Side-chain substitutions in a nanobody against a DUF29 protein

The surface covered by this nanobody (VHH) was mostly helical. On the target, a DUF29 domain-containing protein from Cyanophyceae, it comprised a stretch of helix mixing hydrophobic and charged side chains, the polar loop just after it, and a few charged helical residues nearer the N-terminus.

Target sequence: MGREKKNAVVSLLEQIIRHLLLLQYWTGEVEYNRVHPEEEIYSFRVQLRRKITTNLRNYLDSEFDSIYQDALGFVKIKTQNIVYFPPECPYTLEQLLDIDWFPV

Starting nanobody sequence: QLQLQESGPGLVKPSETLSLTCTVSGGSVSTSGATLGWIRQPPGKGLEWIGHINSNGKTRYEPSLENRVTISVDTSKNQFSLKLSSVTAADTAVYYCARYNVEKDEYHRGQGTLVTVSS

Structure prediction before any mutation:
């Protein structure tokens, strides 16, 4: 499996996770809500589904905790540690890949 | 006690490169689970995330700044840095370095340093 393809799907999944975390946990942020995060999440999911294979899905599973840690680092710095985010990913890979799924 | 300290020129001319360094003390800049980042606050505006570098060396940047920003780590000096090229008056801000360790749930931020872009 090519390194370029692995890097691309990792980046797309991290983008989906970070946007979902901000959507779910950083409520009331006017600037974030102004950029229409659901449309960005949709776009990342479409791109990820076009690239993903069985081998790449298995790779994402094996790297899942590391990918979540990257997204967690981003949201903590972005929100300056004033927003709580779960220390373990609250989403499954199945949920993240589901174009129609959003947290409650 | 882990601490972060920003350093660099307080005045930068338009079109030049803003260069800041964050010195980490009381801990290692290279720590498993640590994300090292830069944020800024322009006068009268909210805080803006500039970018970060993860413990695996991968960088992420604010899309509007991506073409002008570089974040790097110097483990031998226990520092990480920000370079922002082609600055304008819009880049005048207080700049902060920050570190979050996901494994320990520890967050640290520097006190900030004002950088003014002016001729």
């Amino acid at each position: 499996m090519g390194r370029e393809k692995k890097n691309a799907v990792v980046s797309l999944l991290e983008q989906i996770i970070r946007h979902l975390l901000l959507l779910q946990y950083w409520t009331g942020e006017v600037e974030y809500n102004r950029v229409h995060p659901e449309e960005e999440i949709y776009s990342f999911r479409v791109q990820l589904r076009r690239k993903i294979t069985t081998n790449l899905r298995n790779y994402l599973d094996s790297e899942f905790d590391s990918i979540y840690q990257d997204a967690l680092g981003f949201v903590k710095i972005k929100t300056q540690n004033i927003v709580y985010f779960p220390p373990e990913c609250p989403y499954t890979l199945e949920q993240l890949l589901d174009i129609d799924w959003f947290p409650v | 006690q882990l601490q972060l300290q920003e350093s660099g020129p307080g005045l930068v001319k338009p079109s030049e490169t803003l260069s800041l360094t964050c010195t980490v003390s009381g801990g290692s800049v290279s720590t498993s689970g640590a994300t090292l980042g830069w944020i800024r606050q322009p006068p009268g505006k909210g805080l803006e995330w500039i970018g970060h570098i993860n413990s695996n060396g991968k960088t992420r940047y604010e899309p509007s700044l991506e073409n002008r920003v570089t974040i790097s780590v110097d483990t031998s000096k226990n520092q990480f840095s920000l370079k922002l090229s082609s600055v304008t008056a819009a880049d005048t801000a207080v700049y902060y370095c920050a570190r979050y360790n996901v494994e320990k749930d520890e967050y640290h931020r520097g006190q900030g340093t004002l950088v003014t872009v002016s001729s």

Residues are numbered sequentially along each chain, not by an antibody scheme. All structures and changes in binding were predicted by computer, and none was measured at the bench. Each trial made one substitution in the parent, meaning the best design up to that point.

The first trial was T35Y, and predicted affinity rose. In CDR1, Thr35 had rested against the target's Gly73 and Ile77. The tyrosine gave up Ile77 but lay along Gln69, Asp70 and Gly73, hydrogen bonding to the backbone of Gln69 and Asp70 and to the Asp70 side chain. Glycine leaves a shallow hollow on a helix, and a flat ring tipped with a hydroxyl probably suited that spot. Although the binder's Tyr100 lost touch with the target's Leu72, the variant became the parent.

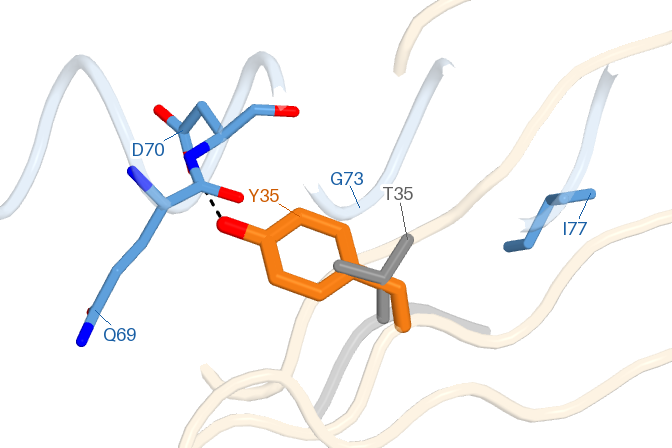
T35Y, with the old side chain in gray, the new one in orange, and target residues Gln69, Asp70, Gly73 and Ile77 in blue. In every panel, a dashed line is a polar contact in that particular model; only those that persist from model to model count as bonds in the text.

In trial 2, A98W came out far behind in the prediction. Ala98, at the base of CDR3, had made no consistent contact with the target, and with tryptophan there the nanobody could not be placed reliably. There may have been no room for an indole, though no trustworthy structure showed this. Alanine stayed.

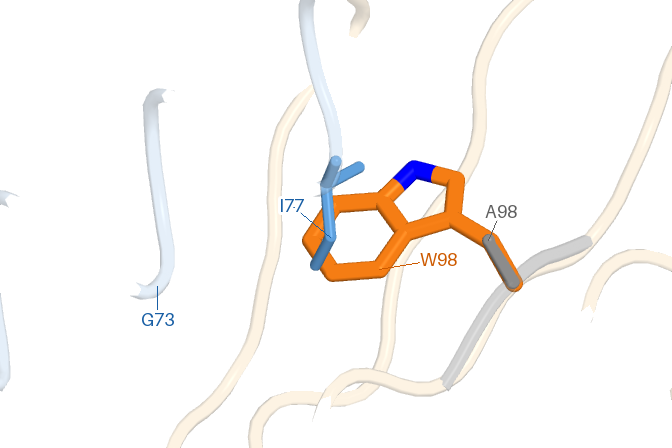
A98W laid onto the parent's pose, with target residues Gly73 and Ile77.

Trial 3, R60I, left predicted affinity about level. Arg60 in CDR2 had formed a hydrogen bond to the target's Ser11 and a salt bridge to Glu14, while sitting close to the like charge of Arg18. Isoleucine had none of these and leaned on Asp70 instead, and the binder's Ala98 now touched the target's Ile77. Lost attraction and relieved repulsion may have roughly cancelled. The parent kept its arginine.

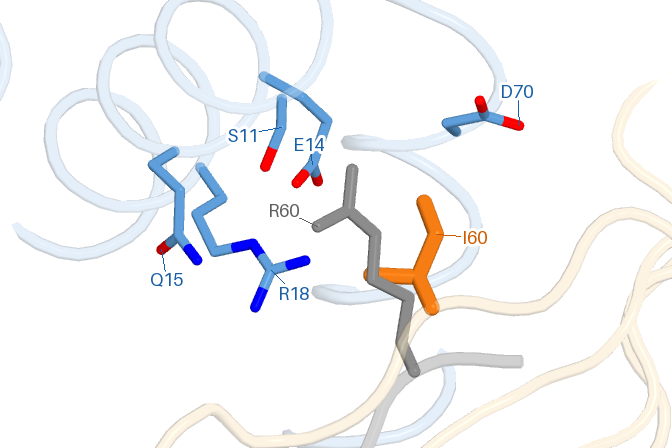
R60I among target residues Ser11, Glu14, Gln15, Arg18 and Asp70.

With V102S in trial 4, predicted affinity fell steeply. Val102 in CDR3 had sat against the target's Gln69 and Leu72, whereas the serine variant gave no dependable binding arrangement. A small hydroxyl side chain was presumably a poor replacement for valine's methyl groups beside a leucine, and it was dropped.

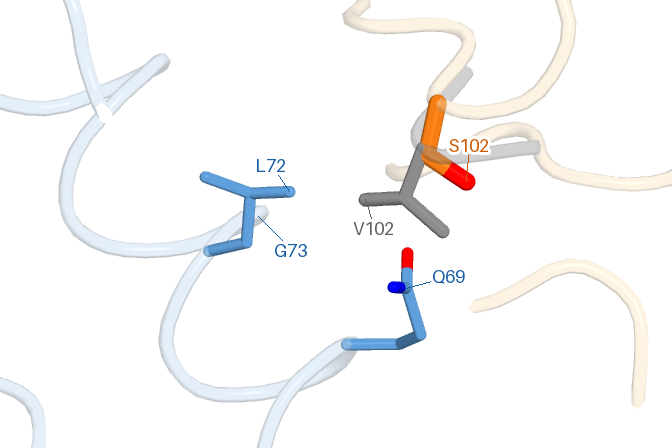
V102S beside target residues Gln69, Leu72 and Gly73.

Trial 5 made V102Q, and predicted affinity was lower than the parent's. Glutamine only grazed the target's Gln69 and left Leu72 altogether. The binder's Trp49, Arg60 and Arg109 gained contacts with the target's Arg18, Glu14 and Gln80, respectively, but Tyr35 lost its bond to the Asp70 backbone and Ile39 parted from Gln80. The longer polar chain seemed both to fit poorly and to shift the interface, so valine remained.

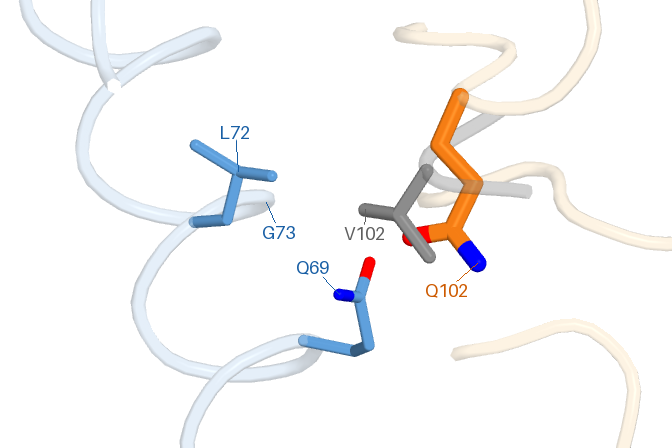
V102Q with target residues Gln69, Leu72 and Gly73.

Y35K, in trial 6, was predicted to be severely damaging. The ring and hydrogen bonds that had engaged the target's Gln69, Asp70 and Gly73 were removed, and no convincing complex emerged. Lysine might in principle have paired with Asp70, but a flexible charged chain apparently could not stand in for a ring lying along the helix. Tyr35 was retained.

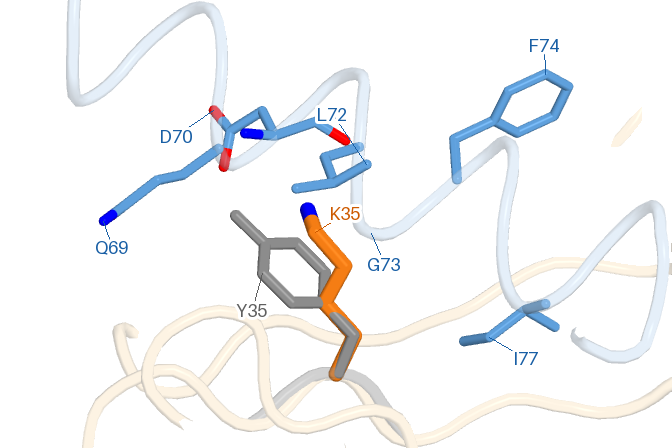
Y35K laid onto the parent's pose, with target residues including Gln69, Asp70, Gly73 and Ile77.

Trial 7 introduced Y100W, which finished well behind the parent in the prediction. Tyr100 in CDR3 had lain against the target's Lys76, a common pairing of an aromatic face with lysine's hydrocarbon stem. With tryptophan, the nanobody's position became uncertain. Aromatic character alone was not enough, and the wider indole may have been too large. The substitution was discarded.

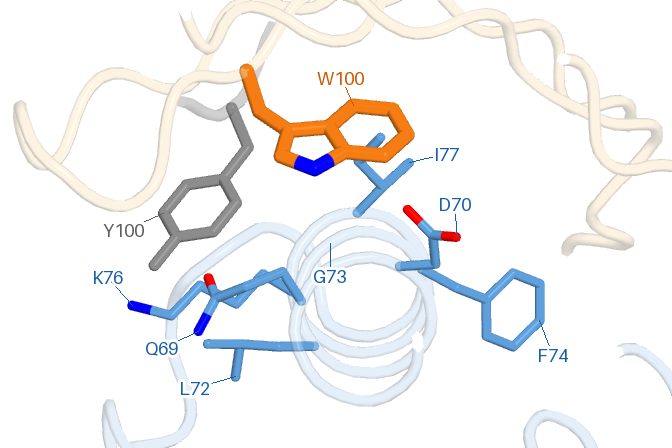
Y100W alongside target residues including Leu72, Gly73, Lys76 and Ile77.

In trial 8, Y107F was predicted to be advantageous. This CDR3 residue touched Gln80 and Asn81 in the target's loop both before and after, so the contacts did not explain the gain. Possibly the hydroxyl had been partly shielded from water without finding a partner. Phe107 joined Tyr35 in the new parent.

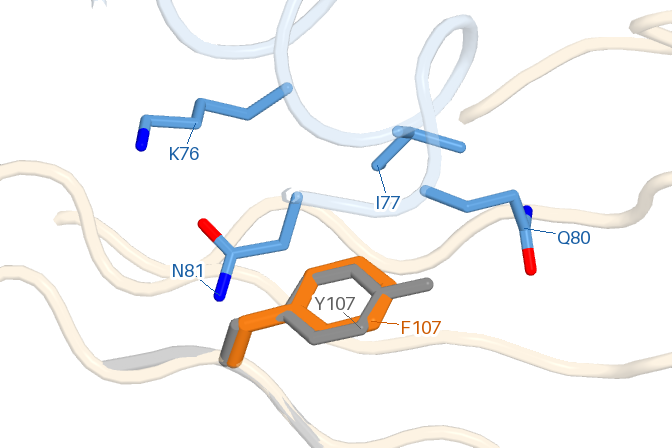
Y107F near target residues Lys76, Ile77, Gln80 and Asn81.

D105K followed in trial 9, and predicted affinity fell sharply. Asp105 in CDR3 had made a salt bridge with the target's Lys76, and the lysine variant had no reliable placement. The likely reason was that the charge reversal turned an attraction into a repulsion. Aspartate was kept.

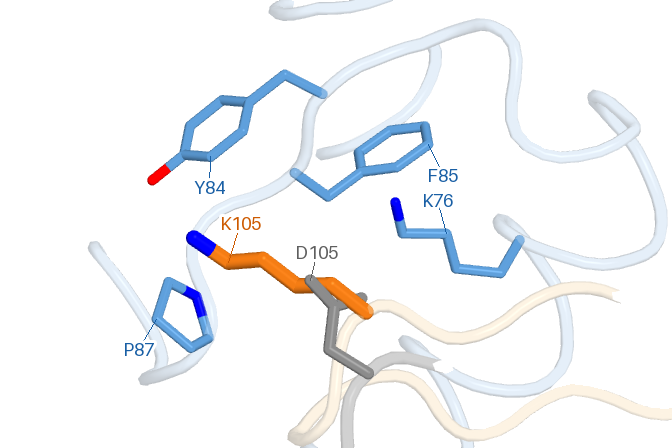
D105K laid onto the parent's pose, with target residues Lys76, Tyr84, Phe85 and Pro87.

Trial 10, Y35R, gave much lower predicted affinity. Where tyrosine had fitted over the target's Gln69, Asp70 and Gly73, arginine left the complex poorly defined, and it was not carried forward. Its guanidinium is flat and donates hydrogen bonds, yet it fared like lysine, suggesting that a neutral ring mattered more here than a charge complementary to Asp70.

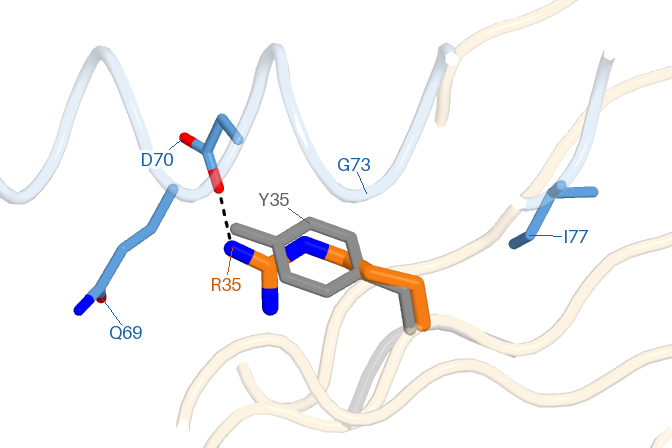
Y35R with target residues Gln69, Asp70, Gly73 and Ile77.

In trial 11, F107Q was predicted to do heavy damage. Phenylalanine had covered the target's Gln80 and Asn81, but with glutamine no credible binding mode was found. Matching those amides with another amide apparently could not replace the broad, rigid surface of a ring, and the parent was unchanged.

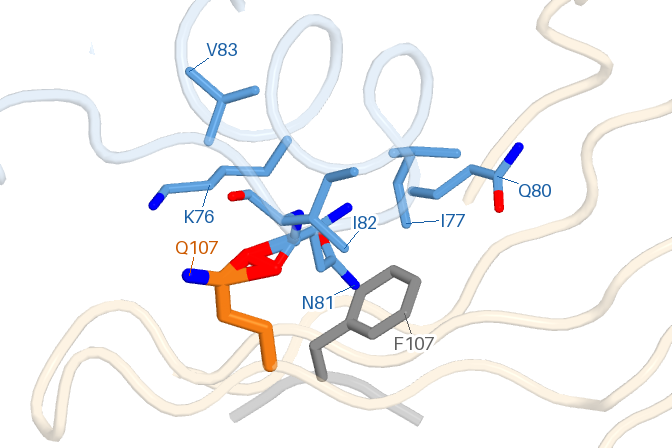
F107Q beside target residues including Lys76, Ile77, Gln80 and Asn81.

V102Y, in trial 12, came out behind in the prediction. Tyrosine kept valine's contact with the target's Gln69 but lost the one with Leu72. The larger side chain thus reached fewer partners, perhaps because its ring could not tuck in where valine had. It was set aside.

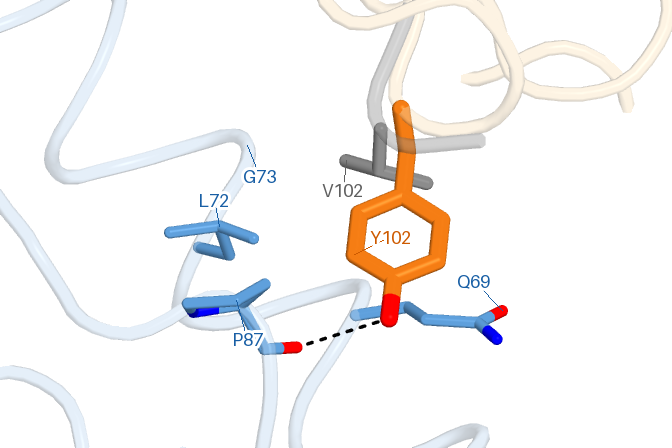
V102Y with target residues Gln69, Leu72, Gly73 and Pro87.

Trial 13 made F107M, and predicted affinity fell. Methionine retained the target's Gln80 and Asn81 and reached Lys76 and Ile77 as well. Elsewhere, the binder's Leu47 came away from Gln80, and its Arg60 lost the salt bridge to Glu14. Wider local contact was no guarantee of a better interface, and the flexible chain may have seated the loop less well than phenylalanine, which stayed.

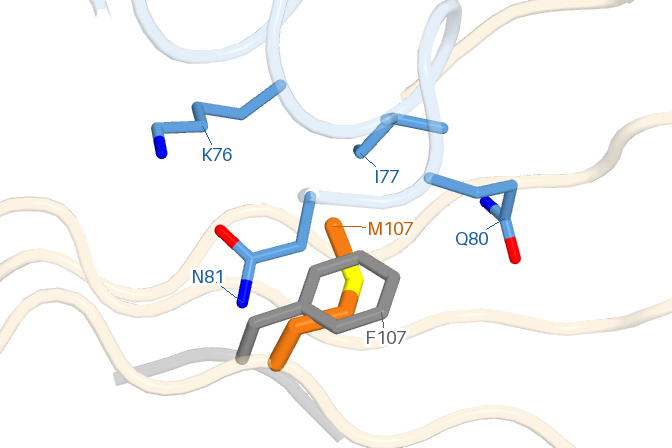
F107M among target residues Lys76, Ile77, Gln80 and Asn81.

For V102M, in trial 14, predicted affinity was lower. Methionine touched the target's Gln69 and Leu72 just as valine had, and the binder's His52 gained a contact with the target's Ile77, so the contacts offered no clear explanation. Valine, which was kept, may have owed its advantage to a compact, branched shape with little flexibility to lose on binding.

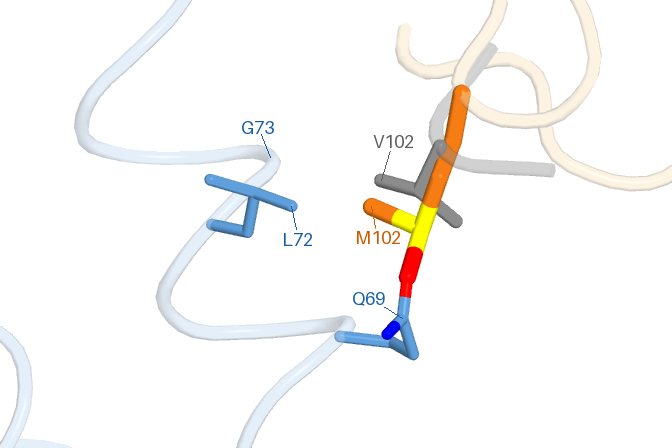
V102M next to target residues Gln69, Leu72 and Gly73.

Trial 15 repeated V102Q, now in the parent carrying Phe107, and it came out far behind in the prediction. Glutamine lay against the target's Gln69 and hydrogen bonded to it, but again missed Leu72. The binder's Trp49 and Phe107 picked up the target's Arg18 and Ile77, respectively, while Tyr35 once more lost its bond to the Asp70 backbone. The new hydrogen bond evidently did not compensate, although the contacts left the larger penalty in this parent unexplained. Val102 remained.

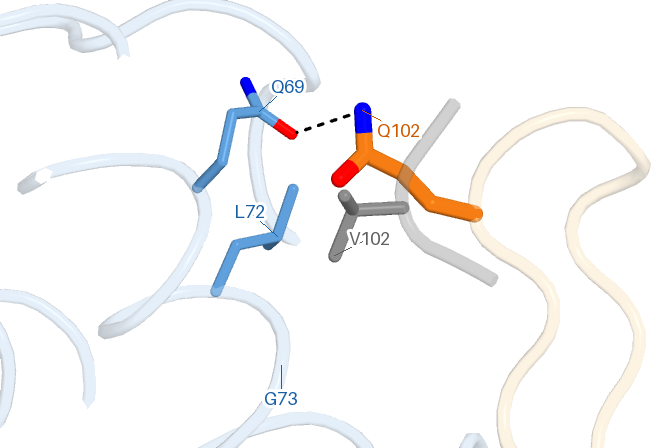
V102Q shown with target residues Gln69, Leu72 and Gly73.

In trial 16, R60D raised predicted affinity and was adopted. Arginine had paired with the target's Glu14 while lying near Arg18; aspartate did the reverse, pairing with Arg18 while lying near Glu14. That looked like an even trade, but the binder's Lys58 now formed a salt bridge to Glu14, so both target charges had partners. This plausibly explained why aspartate helped where neutral isoleucine had not. The binder's His52 and Tyr100 also gained contacts with the target's Ile77 and Gly73, respectively, while its Leu47 left Gln80.

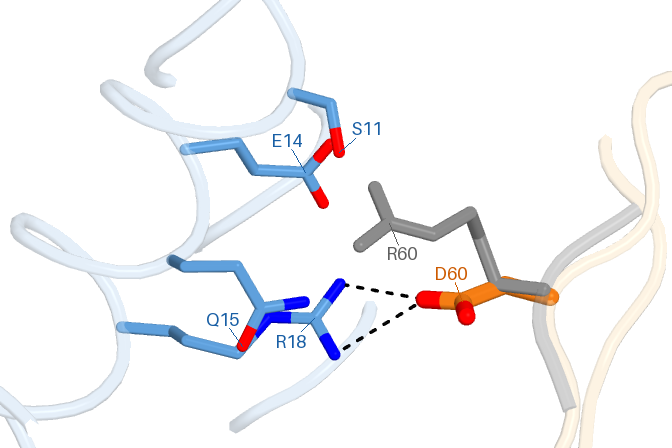
R60D with target residues Ser11, Glu14, Gln15 and Arg18.

The best design overall carried T35Y, Y107F and R60D. Its predicted affinity was far higher than that of the starting nanobody, and its interface was modelled with confidence.

Final nanobody sequence: QLQLQESGPGLVKPSETLSLTCTVSGGSVSTSGAYLGWIRQPPGKGLEWIGHINSNGKTDYEPSLENRVTISVDTSKNQFSLKLSSVTAADTAVYYCARYNVEKDEFHRGQGTLVTVSS

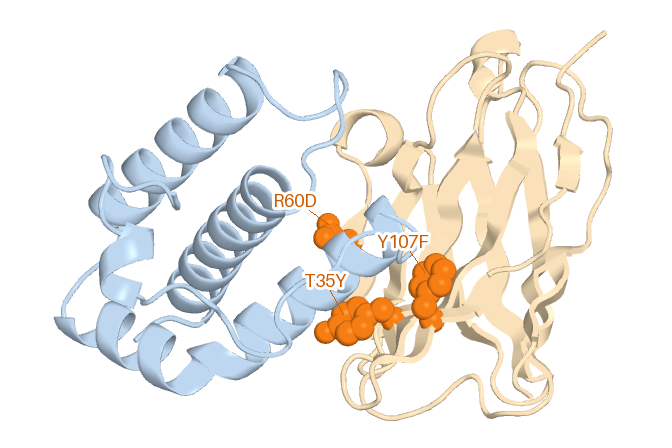
The whole final complex, with the target in pale blue, the nanobody in pale orange, and side chains that differ from the start as orange spheres.

Along the target's helix, the predictions favored a binder with Tyr35 over Gly73 and hydrogen bonded to Gln69 and Asp70, a compact hydrophobic Val102 against Gln69 and Leu72, and Tyr100 and an acidic Asp105 at Lys76. At the loop they favored the plain ring of Phe107 on Gln80 and Asn81, and at the charged patch they favored Lys58 and Asp60 opposite Glu14 and Arg18. The binder's Ile39, Trp49, His52 and Arg109 completed the interface across the target's Phe74, Ile77, Lys78 and Gln80, but were never varied. The predictions argued against positive charge at binder positions 35 and 105, tryptophan at 98 and 100, polar or larger side chains at 102, and a flexible chain in place of the ring at 107.